Student: The target is an actinomycete PqqD family protein of the HPr-rel-A system, possibly just one domain of it.

Its sequence: MTLRPRAQVTMTRADDGMVVLDERTGRYWQLNHSAAYMLERLVDGDTVDQVAEHVAASAGVDTADVRSDVDAFIGRLRHAGLIAE

The starting nanobody: QVQLVESGGGSVQAGGSLRLSCAASGNNYIFFSMGWFRQGPGKEREGVASISWSGSRTYYTDSVKGRFTISQDNAKNTIYLQMNSLKPEDTAMYFCAGGPKPGLGGLDPSNYDYWGRGTQVTVSS

Predicted starting complex, target first:
């Protein structure tokens, strides 16, 4: 599934990761480097499994644990109204 | 910049209880895990307890299992540490930490990006 930010959402690089701004509400979220990487890969069309496998291999950790964190991250963005359904 | 603010520290006699709170203030920050760490006099900082944002992974150091409970209120971006049956060896500065990489979590302080200034817990015998 390709992750699509809503049209009012702006993603801007910052010194310690990324800022995601909802221009309609003025609310914003600060993502660390790992969250920013995951968001960019998902927006570019990588699957949750591909992101999880890459991050897990890079960090030397359990892919299932990373998959759980990626799923929770997407759910958090959806609940915040930042991504299209 | 996120600030982690600990509260609930204090002095208590052995066998007593304290509840620590840590709230993230400022902008909405995305942490994959949050946790409690402590540093006693002349000792290195050690992990005490941590919890993933989803709640699916929790960790406790052996010396606190059965006595301490970590919990979270994600709507308030807050974690708690319920400390029961306190012992003099639990005396330490307690720090809140957040932002470990996906899949990492756990009790290794090098995996955490953000730190509070700490709250003192003193347990007298």
């Amino acid at each position: 599934m390709t992750l699509r930010p809503r049209a009012q959402v702006t993603m801007t690089r910052a010194d310690d990761g990324m800022v995601v701004l909802d221009e309609r509400t003025g609310r914003y979220w600060q993502l660390n480097h790992s969250a920013a990487y995951m968001l960019e890969r998902l927006v570019d069309g990588d699957t949750v499994d591909q992101v999880a496998e890459h991050v897990a291999a890079s960090a030397g950790v359990d892919t299932a644990d990373v998959r759980s964190d990626v799923d929770a991250f997407i759910g958090r963005l959806r609940h915040a109204g930042l991504i299209a359904e | 910049q996120v600030q982690l603010v600990e509260s609930g520290g204090g002095s208590v006699q052995a066998g007593g209880s304290l509840r620590l709170s840590c709230a993230a203030s400022g902008n909405n920050y995305i942490f994959f895990s949050m946790g409690w760490f402590r540093q006693g006099p002349g000792k290195e900082r050690e992990g005490v307890a941590s919890i993933s944002w989803s709640g699916s992974r929790t960790y406790y150091t052996d010396s606190v299992k059965g006595r301490f409970t970590i919990s979270q209120d994600n709507a308030k971006n807050t974690i708690y540490l319920q400390m029961n049956s306190l012992k003099p060896e639990d005396t330490a500065m307690y720090f809140c930490a957040g932002g470990p990489k996906p899949g990492l979590g756990g009790l290794d302080p090098s995996n955490y990006d953000y730190w509070g200034r700490g709250t003192q817990v003193t347990v007298s015998s």

Where is the site?

Tutor: It spans the target's strand from R27 to L31, loop residue N32, and helices carrying M38, D65, D69, F73 and R76. Numbering is sequential along each chain, with no antibody scheme. All structures and outcomes here are computed, not measured.

Student: I can only afford mutations that improve binding. Does D113L in the binder's CDR3 qualify?

Tutor: It doesn't; predicted binding is flat. Aspartate only grazes target N32, and leucine finds no lasting partner. The starting design remains the current lead.

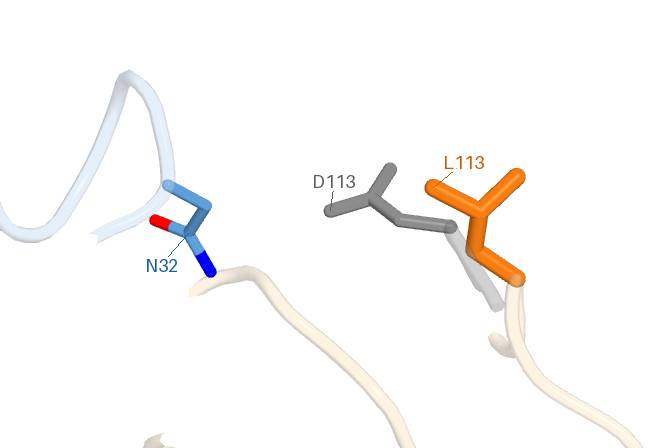
D113L beside target N32, with the old side chain gray, the new one orange and target residues blue. The close-ups each come from a single predicted structure, whose polar contacts are dashed; the discussion ignores those that don't recur across predictions.

Student: Is binding lower or higher after N28D in CDR1 and R57Q in CDR2?

Tutor: Far lower, as predicted, with no reliable placement. Binder N28 hydrogen bonds to the target backbone at Y28 and Q30, while R57 forms a salt bridge with target D69. Glutamine lacks that charge, but either mutation could be responsible.

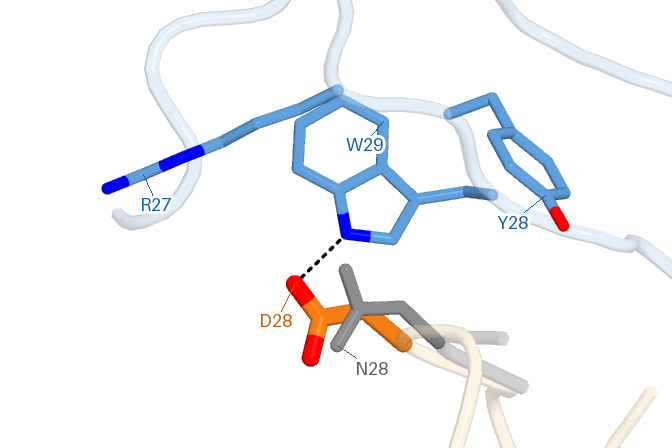
N28D with target R27, Y28 and W29.

Student: How is binding affected by S33G, S56L and P100D, one in each CDR?

Tutor: Negatively in the model, and the pose becomes uncertain. Binder S33 and P100 have no stable target contacts and S56 only brushes target S68, so the contacts don't explain it.

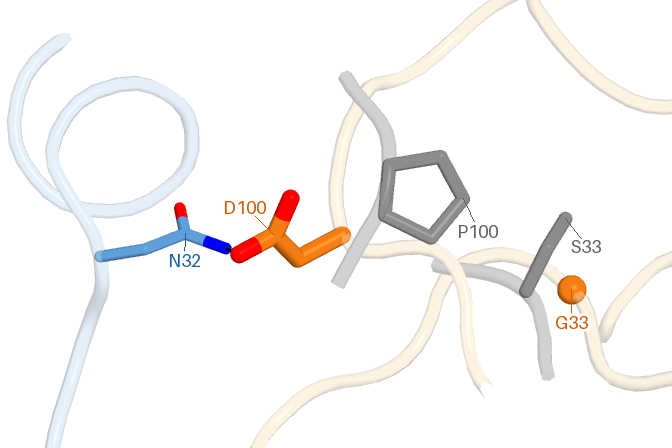
P100D and S33G with target N32.

Student: Would M34R in CDR1 with W53R in CDR2 earn a place in my budget?

Tutor: No; predicted binding falls sharply, leaving no trustworthy pose. Binder W53 lies against target A72 and R76, where another arginine might be repelled. Binder M34 probably faces the nanobody's core, a poor place for charge.

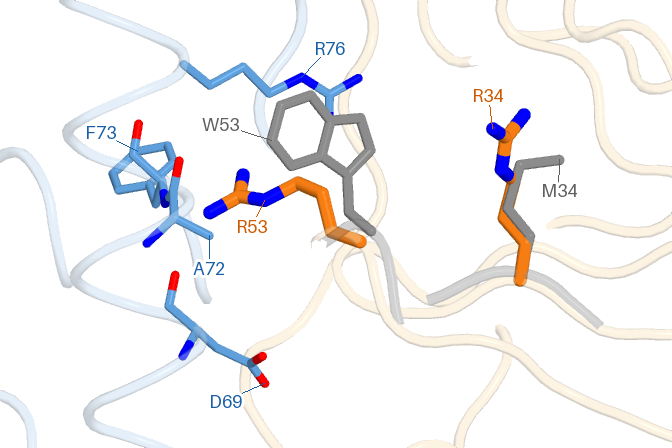
W53R and M34R laid onto the earlier pose, with target D69, A72, F73 and R76.

Student: Lower or higher with K101T and G103V in CDR3?

Tutor: Much lower, by prediction, and the binder isn't reliably placed. K101 hardly reaches target S34, but G103's backbone hydrogen bonds to target D69. Branched valine may crowd that approach.

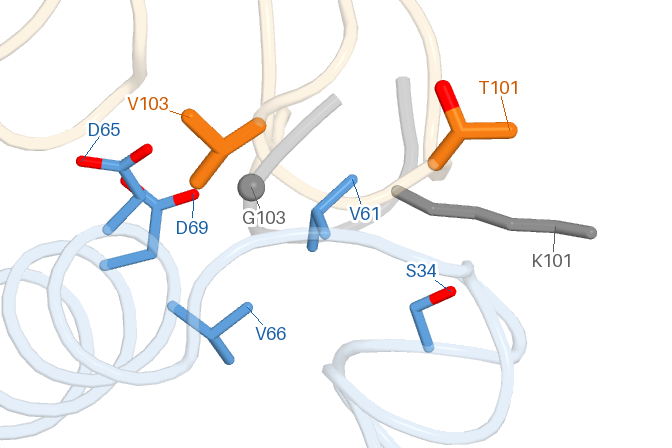
G103V and K101T with target S34, D65 and D69.

Student: How do G99H, P102W and L104T, also in CDR3, affect binding?

Tutor: Very negatively in the model, with no dependable pose. G99's backbone bonds to target N32, P102 nestles against target S34, M38 and V55, and L104 meets target V61. The larger rings may not fit.

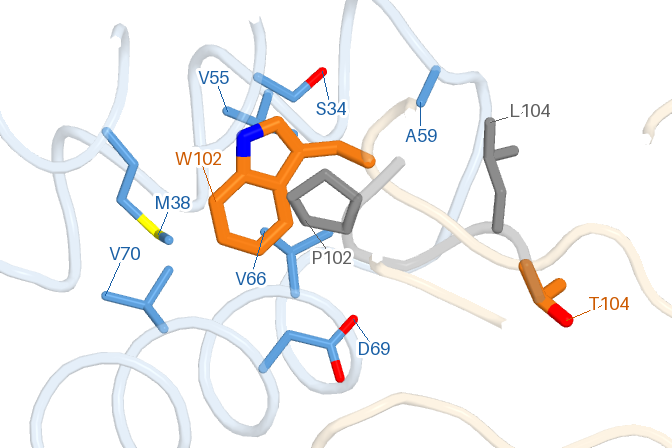
P102W and L104T with target S34, M38 and V55.

Student: Does W53A with P100D qualify for my budget?

Tutor: It qualifies; predicted binding goes up, making this the current lead. Alanine gives up tryptophan's contact with target R76 and only skims A72. Unlike proline, D100 hydrogen bonds to target N32 through both backbone and side chain, and binder R57 gains a salt bridge to target D65. Those bonds plausibly help, though neither mutation is isolated.

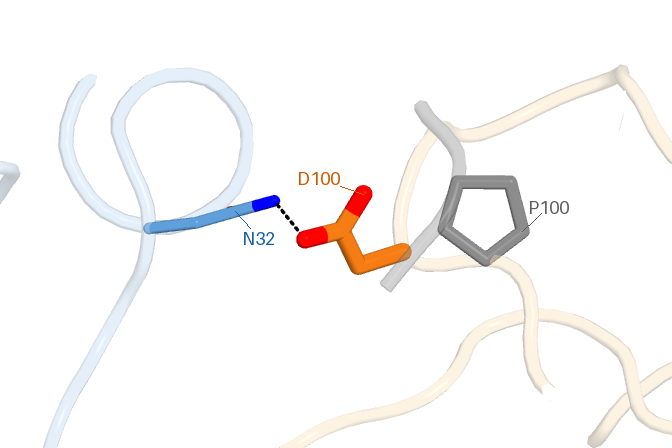
P100D with target N32.

Student: Is binding lower or higher after S54N and R57Q in CDR2, plus P102A?

Tutor: Far lower in the prediction, without a credible pose. In the current lead, S54 bonds to target S68, R57 pairs with target D65 and D69, and P102 covers target M38. Losing charge and a hydrophobic ring could both hurt.

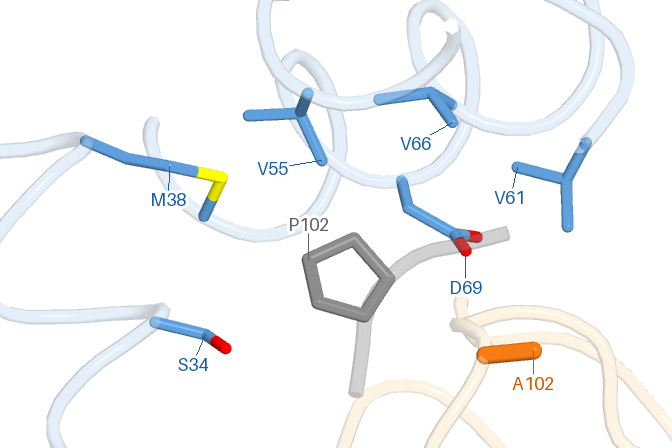
P102A laid onto the earlier pose, with target S34, M38 and V55.

Student: What do S56L in CDR2, with L104M and N111D in CDR3, do to binding?

Tutor: They improve it in the model, and this becomes the current lead. L56 loses serine's hydrogen bond to target S68, M104 touches target V61 as leucine does, and position 111 stays off the interface. Elsewhere, binder N27 gains a bond to target Y28 and binder F32 regains target A35. The mutated residues' own contacts don't explain the gain.

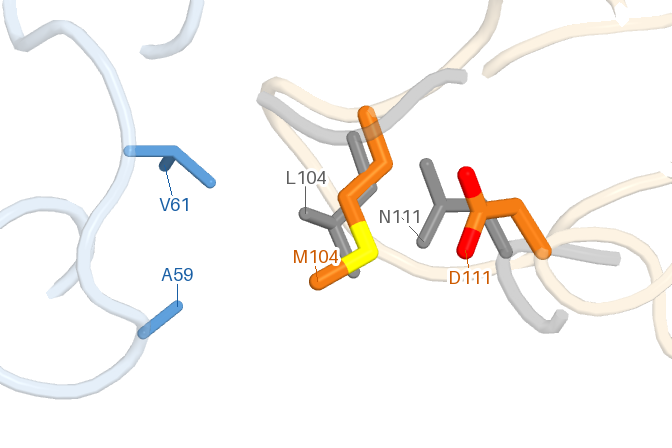
L104M and N111D with target A59 and V61.

Student: Is R57Y alone worth my budget?

Tutor: No; predicted binding drops steeply and the pose is unreliable. Arginine bonds to target S68 and the D65 backbone and forms a salt bridge with D69. Neutral tyrosine presumably cannot satisfy this acidic patch.

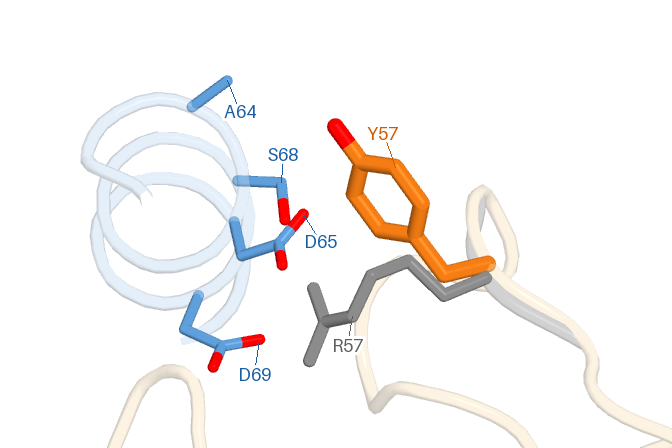
R57Y with target D65, S68 and D69.

Student: Lower or higher with Y29T in CDR1 and R57K?

Tutor: Much lower, the model says. Threonine keeps little of tyrosine's contact with target Q30. Lysine pairs with target D65 but loses D69 and the hydrogen bonds to S68 and the D65 backbone. Charge alone may be insufficient, though Y29T could share the blame.

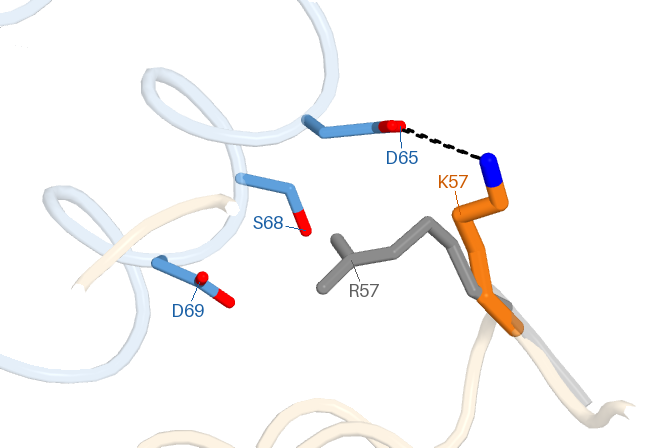
R57K with target D65, S68 and D69.

Student: How is binding affected by Y29S alone?

Tutor: Negatively, by prediction. Serine's backbone bonds to target R76, but the ring's contact with target Q30 disappears, as does D100's side-chain bond to target N32. Tyrosine's broad surface probably helps seat the binder.

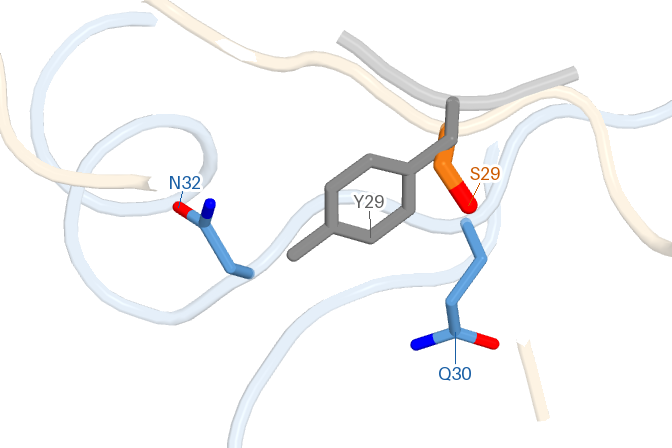
Y29S with target Q30 and N32.

Student: Does A53I in CDR2 make my budget?

Tutor: It does; predicted binding rises, and this is now the current lead. Alanine scarcely reaches target D69 and A72, whereas isoleucine rests against both and R76. Binder R57 also recovers its salt bridge with target D65. Filling that space apparently outweighs small losses nearby.

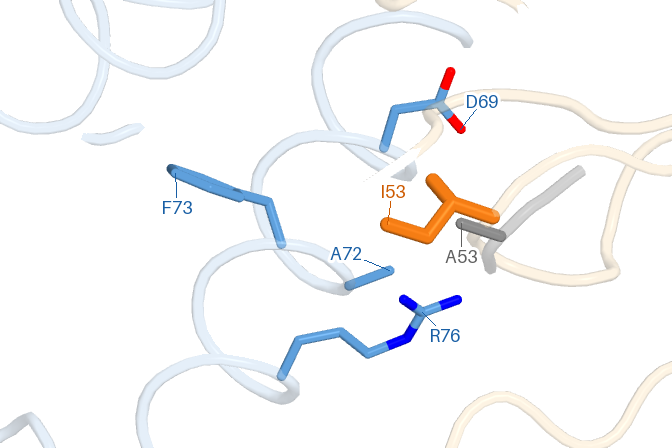
A53I with target D69, A72, F73 and R76.

Student: Is binding lower or higher after restoring starting residues with I53W, D100P and M104L?

Tutor: Far lower, as modelled. Tryptophan touches target A72 and R76 but misses D69. Proline keeps a backbone bond to target N32 but has no side chain able to bond, while leucine sits more firmly on target V61. I suspect positions 53 and 100, without being able to separate them.

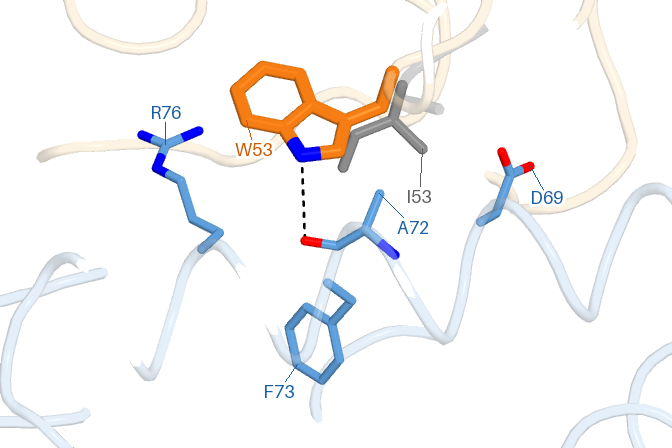
I53W with target D69, A72, F73 and R76.

Student: How do I30V and F32D in CDR1, with G103W, affect binding?

Tutor: Very negatively in the prediction, which finds no convincing pose. Binder I30 and F32 cover target F73, with F32 also reaching A35 and M38. Aspartate would put charge on that hydrophobic patch, and tryptophan may obstruct G103's approach to target D69.

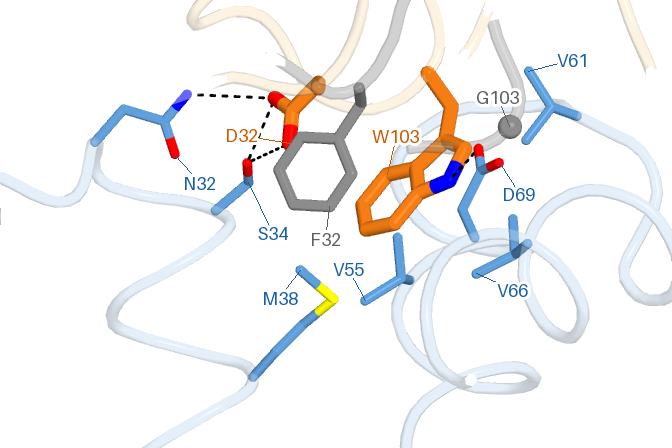
G103W and F32D with target S34, M38 and D69.

Student: Should I spend on F32W, S54H and R57K together?

Tutor: No; predicted binding goes far down. Tryptophan keeps phenylalanine's contacts, adding target D69 and a bond to target S34, and histidine extends from target S68 to D69. But lysine again loses the D69 salt bridge, and D100 loses its backbone bond to target N32. Added contacts need not mean a better design.

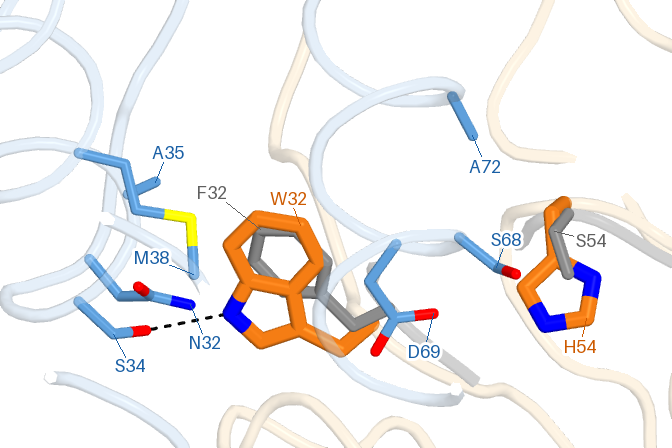
F32W and S54H with target S34, M38, S68 and D69.

Student: Lower or higher with D100V and P102L in CDR3?

Tutor: Lower, in the model. Valine still touches target N32 but loses aspartate's hydrogen bonds. Leucine keeps target M38 and trades S34 for V55 and D69. The extra hydrophobic contact seemingly fails to repay the lost polar bonds.

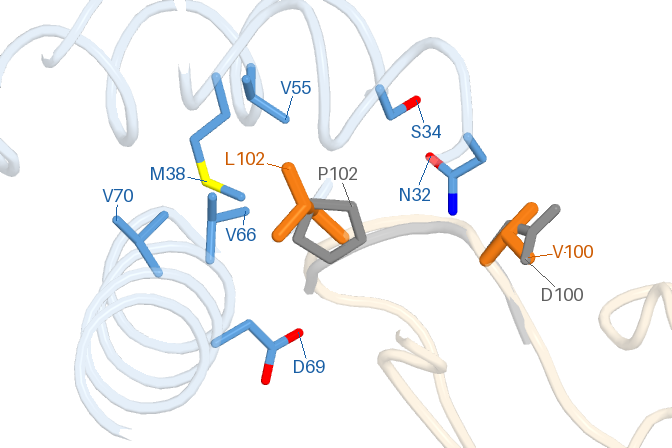
P102L and D100V with target N32, M38, V55 and D69.

Student: How does R57L alone affect binding?

Tutor: Very negatively, by prediction. Leucine still leans on target D65, but both salt bridges and the bond to D65's backbone vanish. That suggests arginine's charged, hydrogen-bonding tip is what counts.

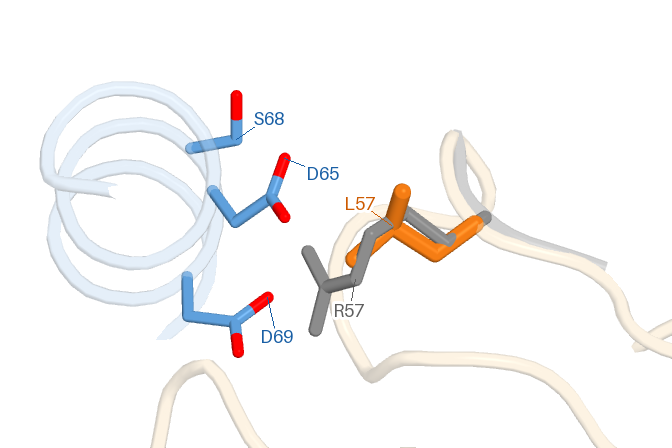
R57L with target D65, S68 and D69.

Student: Do P102H and G103K in CDR3 qualify for my budget?

Tutor: They don't; predicted binding falls a long way. Histidine leaves target M38 and only grazes S34. Lysine loses glycine's backbone bond to target D69 and just brushes A59. R57's hold on target D65 also loosens, suggesting the bulkier loop shifts the binder.

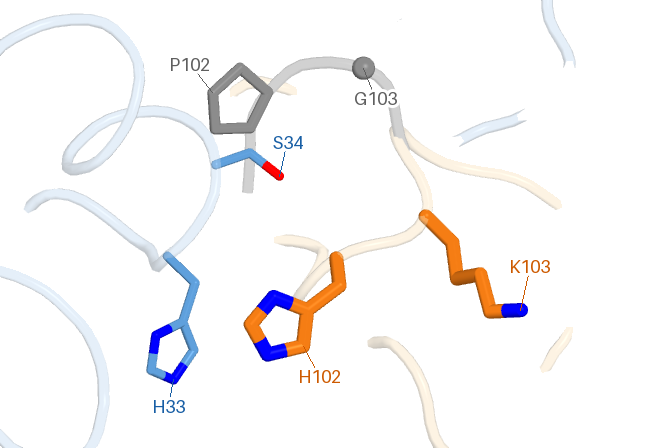
P102H and G103K with target H33 and S34, the old binder laid onto the new pose.

Student: Which design is best overall?

Tutor: The current lead, carrying W53I, S56L, P100D, L104M and N111D relative to the start. Its predicted binding is far better and its modelled interface is confident, though real binding is unknown.

Its sequence: QVQLVESGGGSVQAGGSLRLSCAASGNNYIFFSMGWFRQGPGKEREGVASISISGLRTYYTDSVKGRFTISQDNAKNTIYLQMNSLKPEDTAMYFCAGGDKPGMGGLDPSDYDYWGRGTQVTVSS

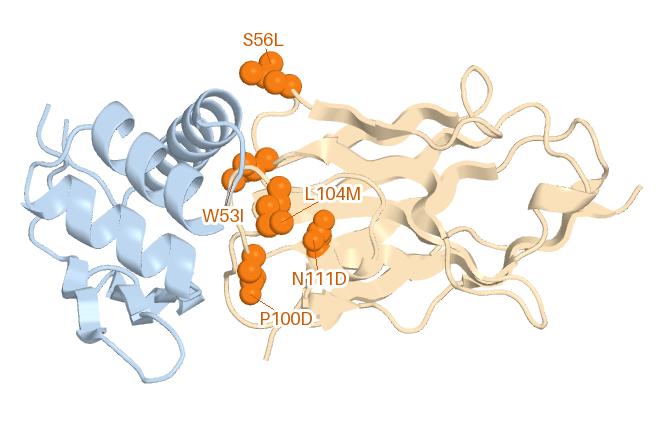
The final complex, target pale blue and binder pale orange, with side chains differing from the start as orange spheres.

Student: So what does this target want from a binder?

Tutor: The predictions favor arginine at binder position 57, spanning target D65 and D69; every design replacing it fares much worse. They favor isoleucine at 53 against target A72 and R76, and tyrosine at 29 over target Q30. Single mutations support those choices.

Combined mutations and contacts point to aspartate at 100 for target N32, asparagines at 27 and 28 along the target's strand, and hydrophobic I30 and F32 over the patch formed by target A35, M38 and F73. They also favor compact P102 against target M38 and G103 beside target D69. Avoid bulk at that CDR3 tip, charge on the hydrophobic patch, and any substitute for R57, even lysine.